Nanobody variants against a Staphylococcus phage protein

The target is a phage protein from Staphylococcus, possibly a single domain of it.

Target sequence: MRFNQALVNEYLALVNDVNPIHNKIVPGQLVSQKMLLTISADAYQYCINYIKPILIDENIEFIEQSEHDIIAINDDGEIKIRISLTTKK

Starting nanobody, numbered sequentially along the chain: EVQLVESGGGLVQPGGSLRLSCAASGFNLEDYLMSWVRQAPGKGLEWIGRIADEESIDYNPSLQSLVTISRDNSKNTLYLQMNSLRAEDTATYYCARYNRNLYSPSYWGQGTTVTVSS

The two are predicted to dock like this:
Amino acid sequence: MRFNQALVNEYLALVNDVNPIHNKIVPGQLVSQKMLLTISADAYQYCINYIKPILIDENIEFIEQSEHDIIAINDDGEIKIRISLTTKK
Amino acid sequence: EVQLVESGGGLVQPGGSLRLSCAASGFNLEDYLMSWVRQAPGKGLEWIGRIADEESIDYNPSLQSLVTISRDNSKNTLYLQMNSLRAEDTATYYCARYNRNLYSPSYWGQGTTVTVSS
């Protein structure tokens, strides 16, 4: 999946974020919100680690690692974001 | 230049153990989702497992009791420990950076061959 500038701009308007870096870099929380929808995280506490920046239009895939992790990687396998389930609510 | 070099293969008796190594150069192993795969003679690729870090390792369920993936980031090296080896574990073993096109070999090593025979 890709995060284009139009999607980023809609998100920035929704959350009132005016940081000019987001003409190049996707907001990490925009990506991690989609990652949380992929897993049933509502029953758990979780920890989000933002490891590397995601560029506008970079191709990103979400990979479930066992029952405990979901990670965002690019086409080269480079790790961008890791969400770990820690404690059942 | 991105390069992966597997080593540690050889002839081993049934029930034996072997540790394979994968030396990475041209990139930092710790920044990538890394995987082990194998190919038995005349068969397709079989996924063994993948490691994001020491607390995030996913295994093929059919192999999970036989294999352990680890790494030494200071040596930029990935490891595969194999135990209780059987004849059906005879294969060429490859390390790779994970790619969602799955069996595309853009960042694979040359492989190391394990033969399990009495």

All structures and binding outcomes here are computed predictions, and none has been measured.

Round 1 changes the binder's asparagine 99 to aspartate, in CDR3. The predicted outcome is a large loss of binding. Asn99 only grazes target Asp75, yet with Asp99 the binder has no reliable placement. The new negative charge may be repelled by the target loop carrying Asp75 and Asp76. The starting design remains the current lead.

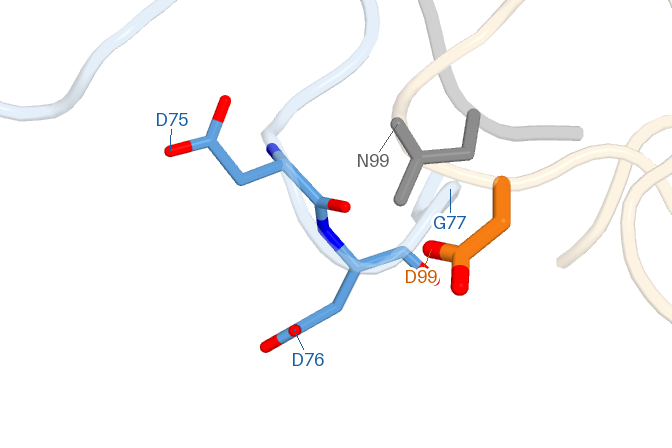
Asparagine 99 to aspartate near target Asp75, Asp76 and Gly77, with the old side chain gray, the new one orange and target residues blue. Only one of the repeated predictions is pictured each time, with dashes for its possible hydrogen bonds; the text counts only contacts that most of the models share.

Round 2 changes aspartate 31 to valine, in CDR1, and the computed binding verdict is unfavorable. Asp31 rests against target Lys52, forms a salt bridge with it, and shares a backbone hydrogen bond with target Ile79. Valine keeps the packing and the backbone bond, so the missing charge pair is the likely cost.

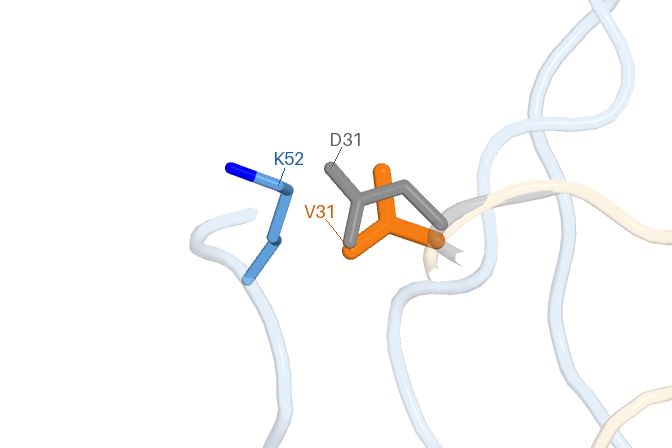
Aspartate 31 to valine, beside target Lys52.

Round 3 changes serine 56 to aspartate, in CDR2. If this edit goes ahead, the current lead is expected to be the better binder by far. Ser56 hydrogen bonds to target Asp69 and, through its backbone, to target Gln65. The variant finds no dependable binding mode, plausibly because a carboxylate now faces another where a hydroxyl could donate a bond.

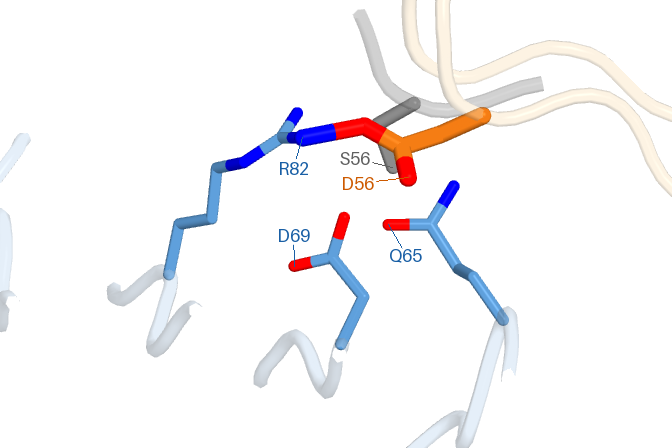
Serine 56 to aspartate, with target Gln65, Asp69 and Arg82.

Round 4 changes serine 104 to lysine, in CDR3. Relative to the current lead, this makes the nanobody a better predicted binder. Neither residue holds a lasting contact with the target, although binder Arg100 gains a hydrogen bond to the backbone of target Phe62. Any benefit seems indirect, perhaps through loop shape or attraction to an acidic surface. The Lys104 variant becomes the current lead.

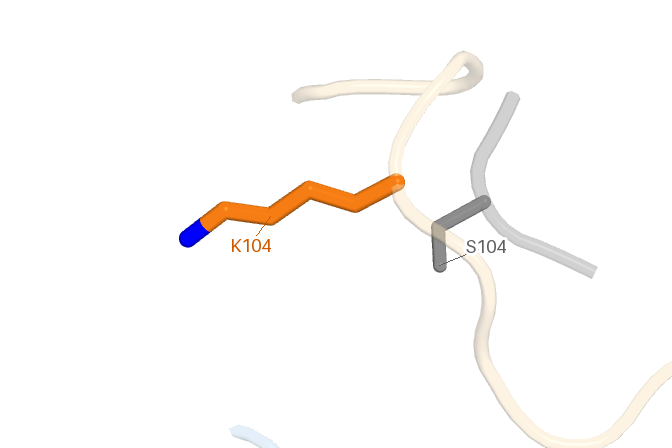
Serine 104 to lysine, with no target residue near enough to draw.

Round 5 changes tyrosine 98 to tryptophan, in CDR3. Following the edit, the modelled complex is less stable. In the current lead, Tyr98 lies against target Ile63. Tryptophan reaches target Ile73 as well, but binder Leu33 loses its packing on both isoleucines and binder Arg50 comes off Ile63. The larger ring appears to gain its contact at its neighbors' expense.

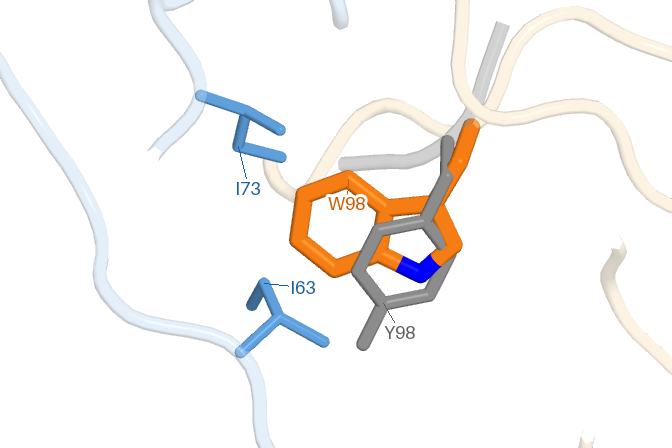
Tyrosine 98 to tryptophan, with target Ile63 and Ile73.

Round 6 changes aspartate 31 to asparagine. The outcome is a loss of predicted binding. The amide preserves the packing on target Lys52 and the backbone bond to target Ile79, and the backbone of binder Arg50 gains a bond to target Gln65, but the salt bridge disappears. Since asparagine is so close to aspartate in shape, this points to charge as what matters.

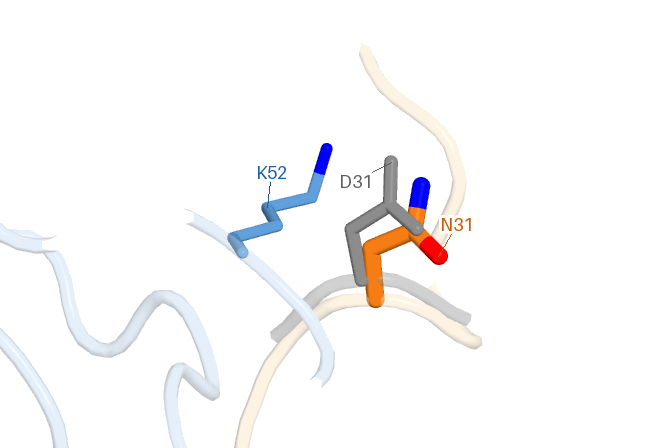
Aspartate 31 to asparagine, beside target Lys52.

Round 7 changes leucine 33 to phenylalanine, in CDR1, and the predicted verdict on binding is strongly unfavorable. Leu33 sits on target Ile63 and Ile73, both in strands, while its backbone bonds to that of target Gly77. With phenylalanine, no convincing complex emerges. The ring is hydrophobic too, but probably the wrong size and shape for this patch.

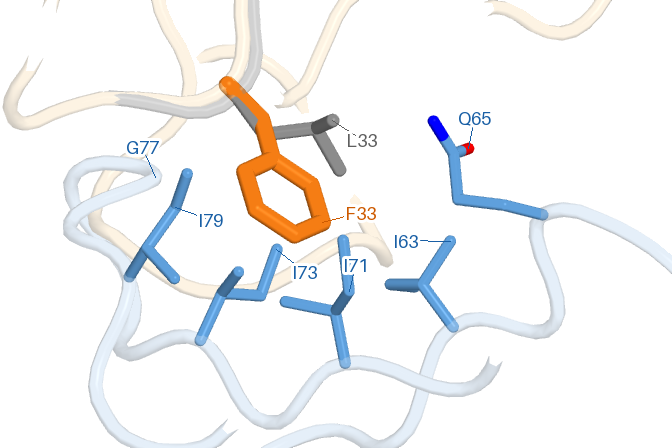
Leucine 33 to phenylalanine, overlaid on the earlier design's pose, with target Ile63, Ile71, Ile73 and Gly77.

Round 8 changes asparagine 99 to aspartate, now alongside Lys104. With this edit in place, the current lead is predicted to remain much the better binder. The faint contact with target Asp75 again gives way to an uncertain placement. The added lysine does not offset what looks like repulsion from the target's acidic loop.

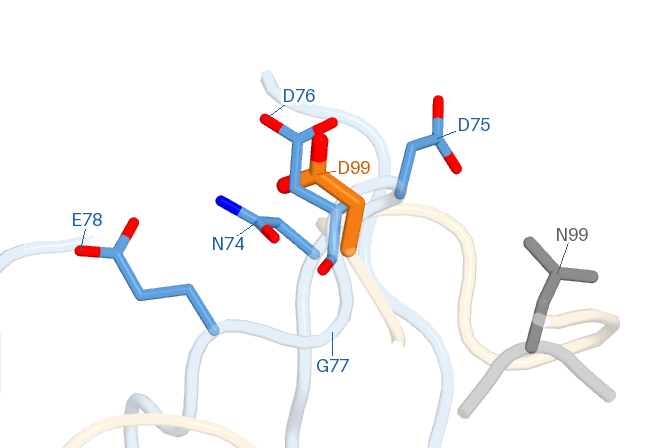
Asparagine 99 to aspartate, overlaid on the earlier design's pose, with target residues Asn74 through Glu78.

Round 9 changes serine 56 to asparagine. Relative to the current lead, the edit gives a poorer predicted binder. Asn56 keeps serine's hydrogen bonds to target Gln65 and Asp69 and adds packing against both, while binder Asp58 stops packing on Gln65. Crowding is possible, but the contacts do not clearly explain the loss.

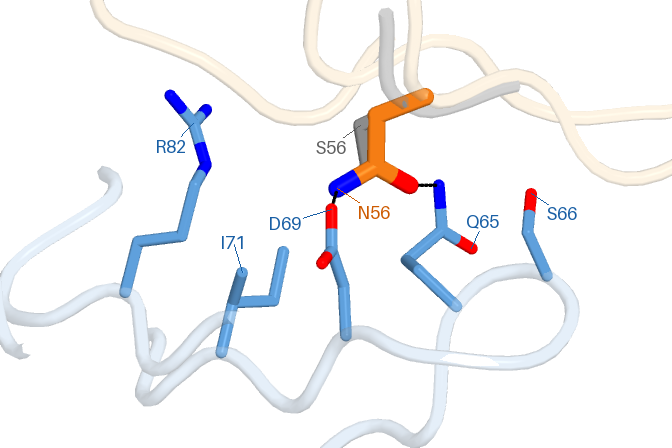
Serine 56 to asparagine, with target Gln65, Ser66, Asp69, Ile71 and Arg82.

Round 10 changes aspartate 31 to tyrosine. Following the edit, the computed complex is far less stable. The ring lies against target Ile51 and Lys52 and the backbone bond to target Ile79 survives, but the salt bridge is gone. Binder Tyr32 also comes off target Asp76, and binder Leu33 loses target Ile63 and its backbone bond to target Gly77. New contacts, from binder Arg50 to the backbone of target Gln65 and from binder Asp53 and Ser56 to target Arg82, do not compensate. Bulk seems to disturb CDR1 on top of the cost of losing the charge.

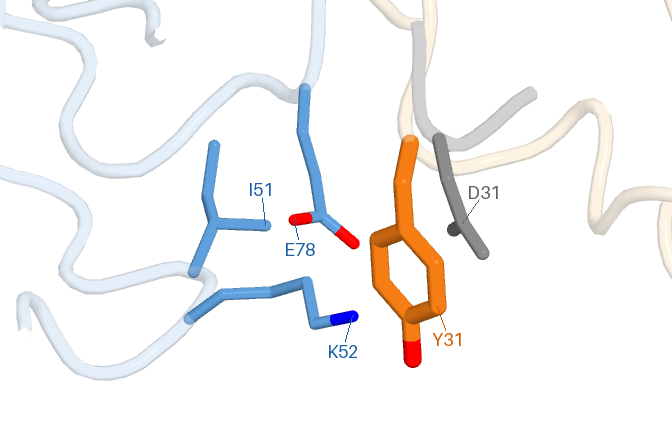
Aspartate 31 to tyrosine, with target Ile51, Lys52 and Glu78.

Round 11 changes aspartate 53 to glutamate, in CDR2. The modelled outcome is a large loss of binding. Asp53 forms a salt bridge with target Arg82, whereas the glutamate variant cannot be placed with any certainty. The charge is unchanged, which suggests that the site has little tolerance for an extra methylene.

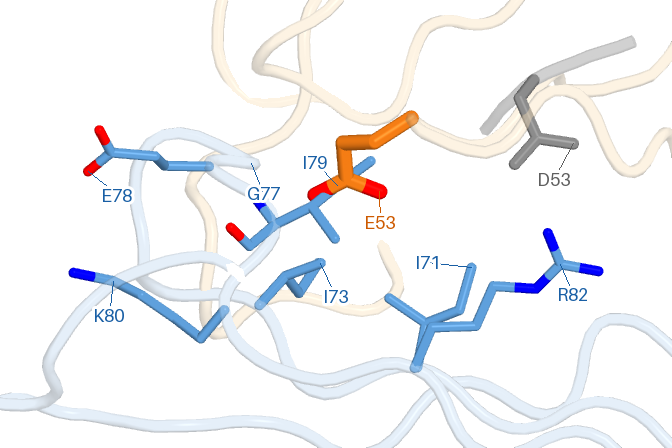
Aspartate 53 to glutamate, overlaid on the earlier design's pose, with target Ile71, Ile73, Ile79 and Arg82.

Round 12 changes glutamate 55 to histidine, in CDR2, and the computed binding verdict is about neutral. Glu55 only brushes target Asp69 and Arg82, and His55 has an equally marginal contact with target His68. The position appears peripheral, and the current lead keeps its glutamate.

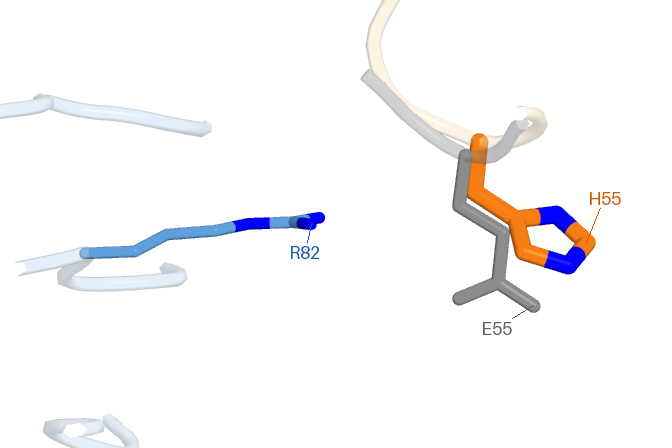
Glutamate 55 to histidine, with target Arg82.

Round 13 changes aspartate 58 to asparagine, in CDR2. If this edit goes ahead, the current lead is expected to be outperformed as a binder. Both residues rest against target Gln65, but asparagine also hydrogen bonds to its backbone, and binder Ser106 gains a bond to target Asp76. An amide can donate to a backbone carbonyl where a carboxylate cannot, which may explain the gain. Asn58 joins Lys104 in the current lead.

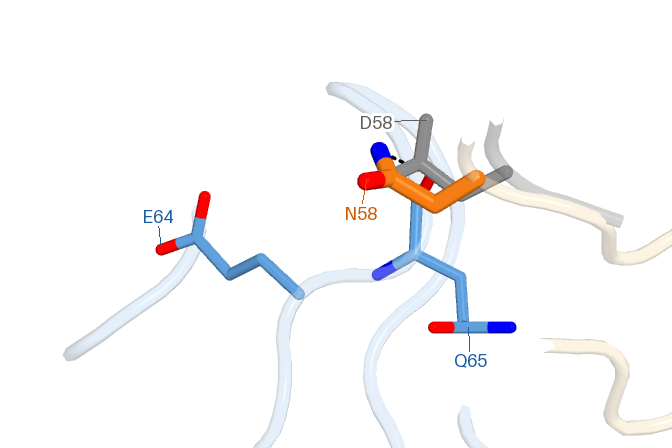
Aspartate 58 to asparagine, with target Glu64 and Gln65.

Round 14 changes aspartate 53 to methionine. Against the current lead, the variant is predicted to be a far poorer binder. Methionine cannot form the salt bridge to target Arg82, and no well-defined complex results. Taken with the glutamate edit, this suggests a need for both negative charge and short reach.

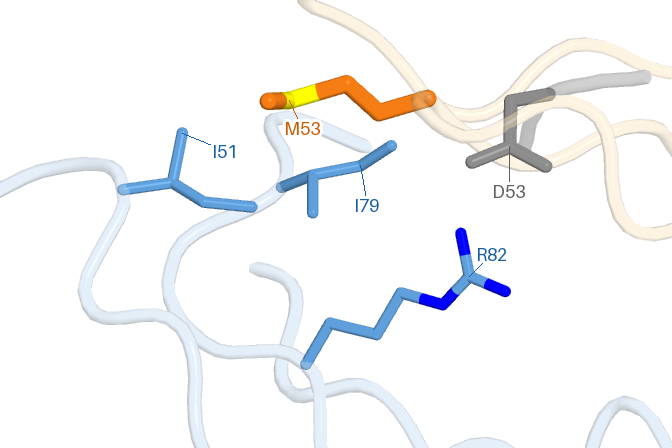
Aspartate 53 to methionine, overlaid on the earlier design's pose, with target Ile51, Ile79 and Arg82.

Round 15 changes serine 56 to threonine. After the edit, the predicted complex is less stable. Hydrogen bonds to target Gln65 and Asp69 give way to simple packing on Gln65. Binder Arg50 loses its packing on target Ile63 and Gln65, and binder Tyr98 comes off Ile63. The hydroxyl is still present, so the added methyl may be pushing it out of position.

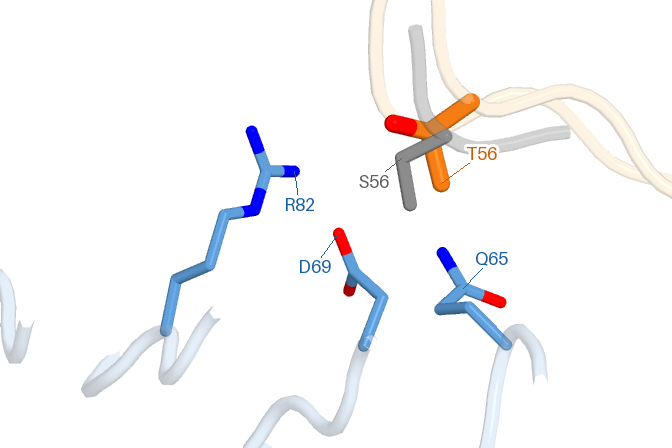
Serine 56 to threonine, with target Gln65, Asp69 and Arg82.

Round 16 changes tyrosine 32 to asparagine, in CDR1. The outcome is a large drop in computed binding. Tyr32 lies along the target loop at Asp76, Gly77 and Glu78, and without it the binder settles into no reliable position. A small amide probably cannot replace the broad face of the ring.

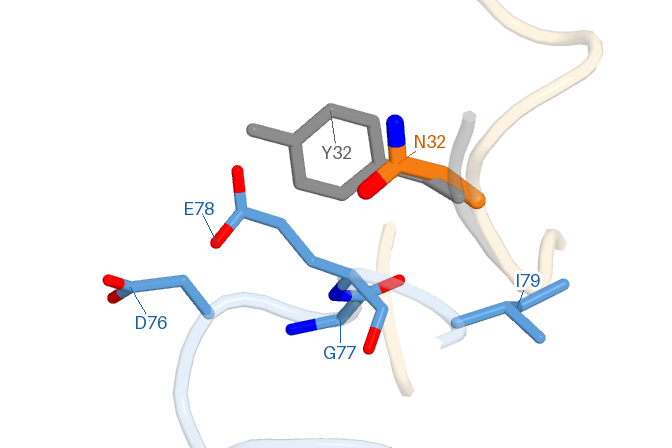
Tyrosine 32 to asparagine, with target Asp76, Gly77, Glu78 and Ile79.

Round 17 changes leucine 33 to valine, and the modelled binding verdict is strongly unfavorable. Valine keeps the backbone bond to target Gly77 but trades target Ile63, Ile71 and Ile73 for Ile79. Binder Arg50 loses its packing on target Ile63 and Gln65 and its bond to the backbone of target Glu64. Binder Ser56 gains packing on Gln65 and binder Asn99 a bond to the backbone of target Asp75, without making up the difference. Valine seems too short to cover the isoleucine patch.

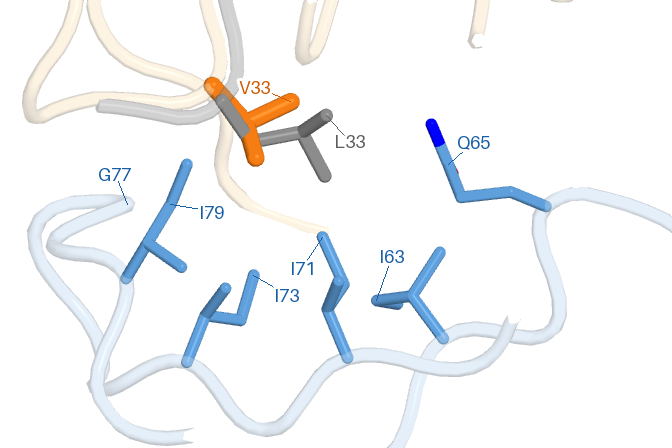
Leucine 33 to valine, with target Ile63, Ile71, Ile73, Gly77 and Ile79.

The best design of the series is the lead from round 13, carrying serine 104 to lysine and aspartate 58 to asparagine. It is predicted to bind far better than the start, with a well-defined interface.

Final sequence: EVQLVESGGGLVQPGGSLRLSCAASGFNLEDYLMSWVRQAPGKGLEWIGRIADEESINYNPSLQSLVTISRDNSKNTLYLQMNSLRAEDTATYYCARYNRNLYKPSYWGQGTTVTVSS

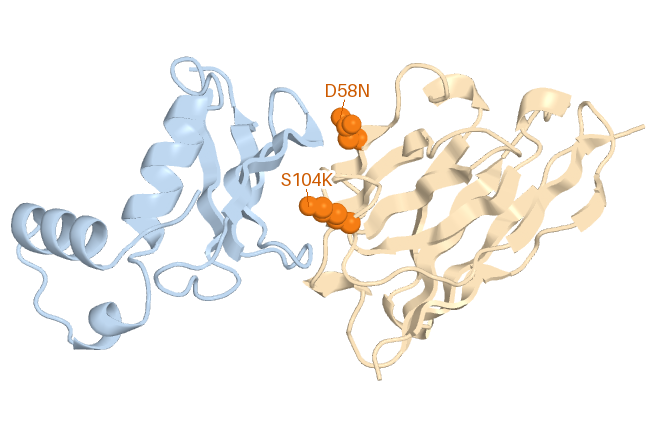
The whole final complex, with the target pale blue, the binder pale orange and side chains that differ from the start as orange spheres.

The predictions favor a binder that covers the target's Ile63, Ile71 and Ile73 with closely fitted side chains: leucine at binder position 33, ahead of valine or phenylalanine, and tyrosine at 98, ahead of tryptophan. Beside this patch, they favor the ring of binder Tyr32 on the target loop from Asp76 to Glu78, with the CDR1 backbone bonded to target Gly77 and Ile79.

Among polar contacts, they favor aspartates at binder positions 31 and 53 for target Lys52 and Arg82, a small serine at 56 for target Gln65 and Asp69, and asparagine at 58 for the backbone of Gln65. Lysine is preferred at binder position 104 despite making no steady contact, and position 55 accepts histidine. Binder Arg50 engages target Ile63 through Gln65, binder Arg97 and Ser106 meet target Asp76, and binder Arg100 pairs with target Glu61, though no edit tests these positions.

The predictions disfavor a negative charge at binder position 56 or 99, near the target's aspartates, and the loss of either aspartate salt bridge. They also disfavor seemingly conservative changes of size at binder positions 33, 53, 56 and 98, where fit appears to matter as much as chemical class.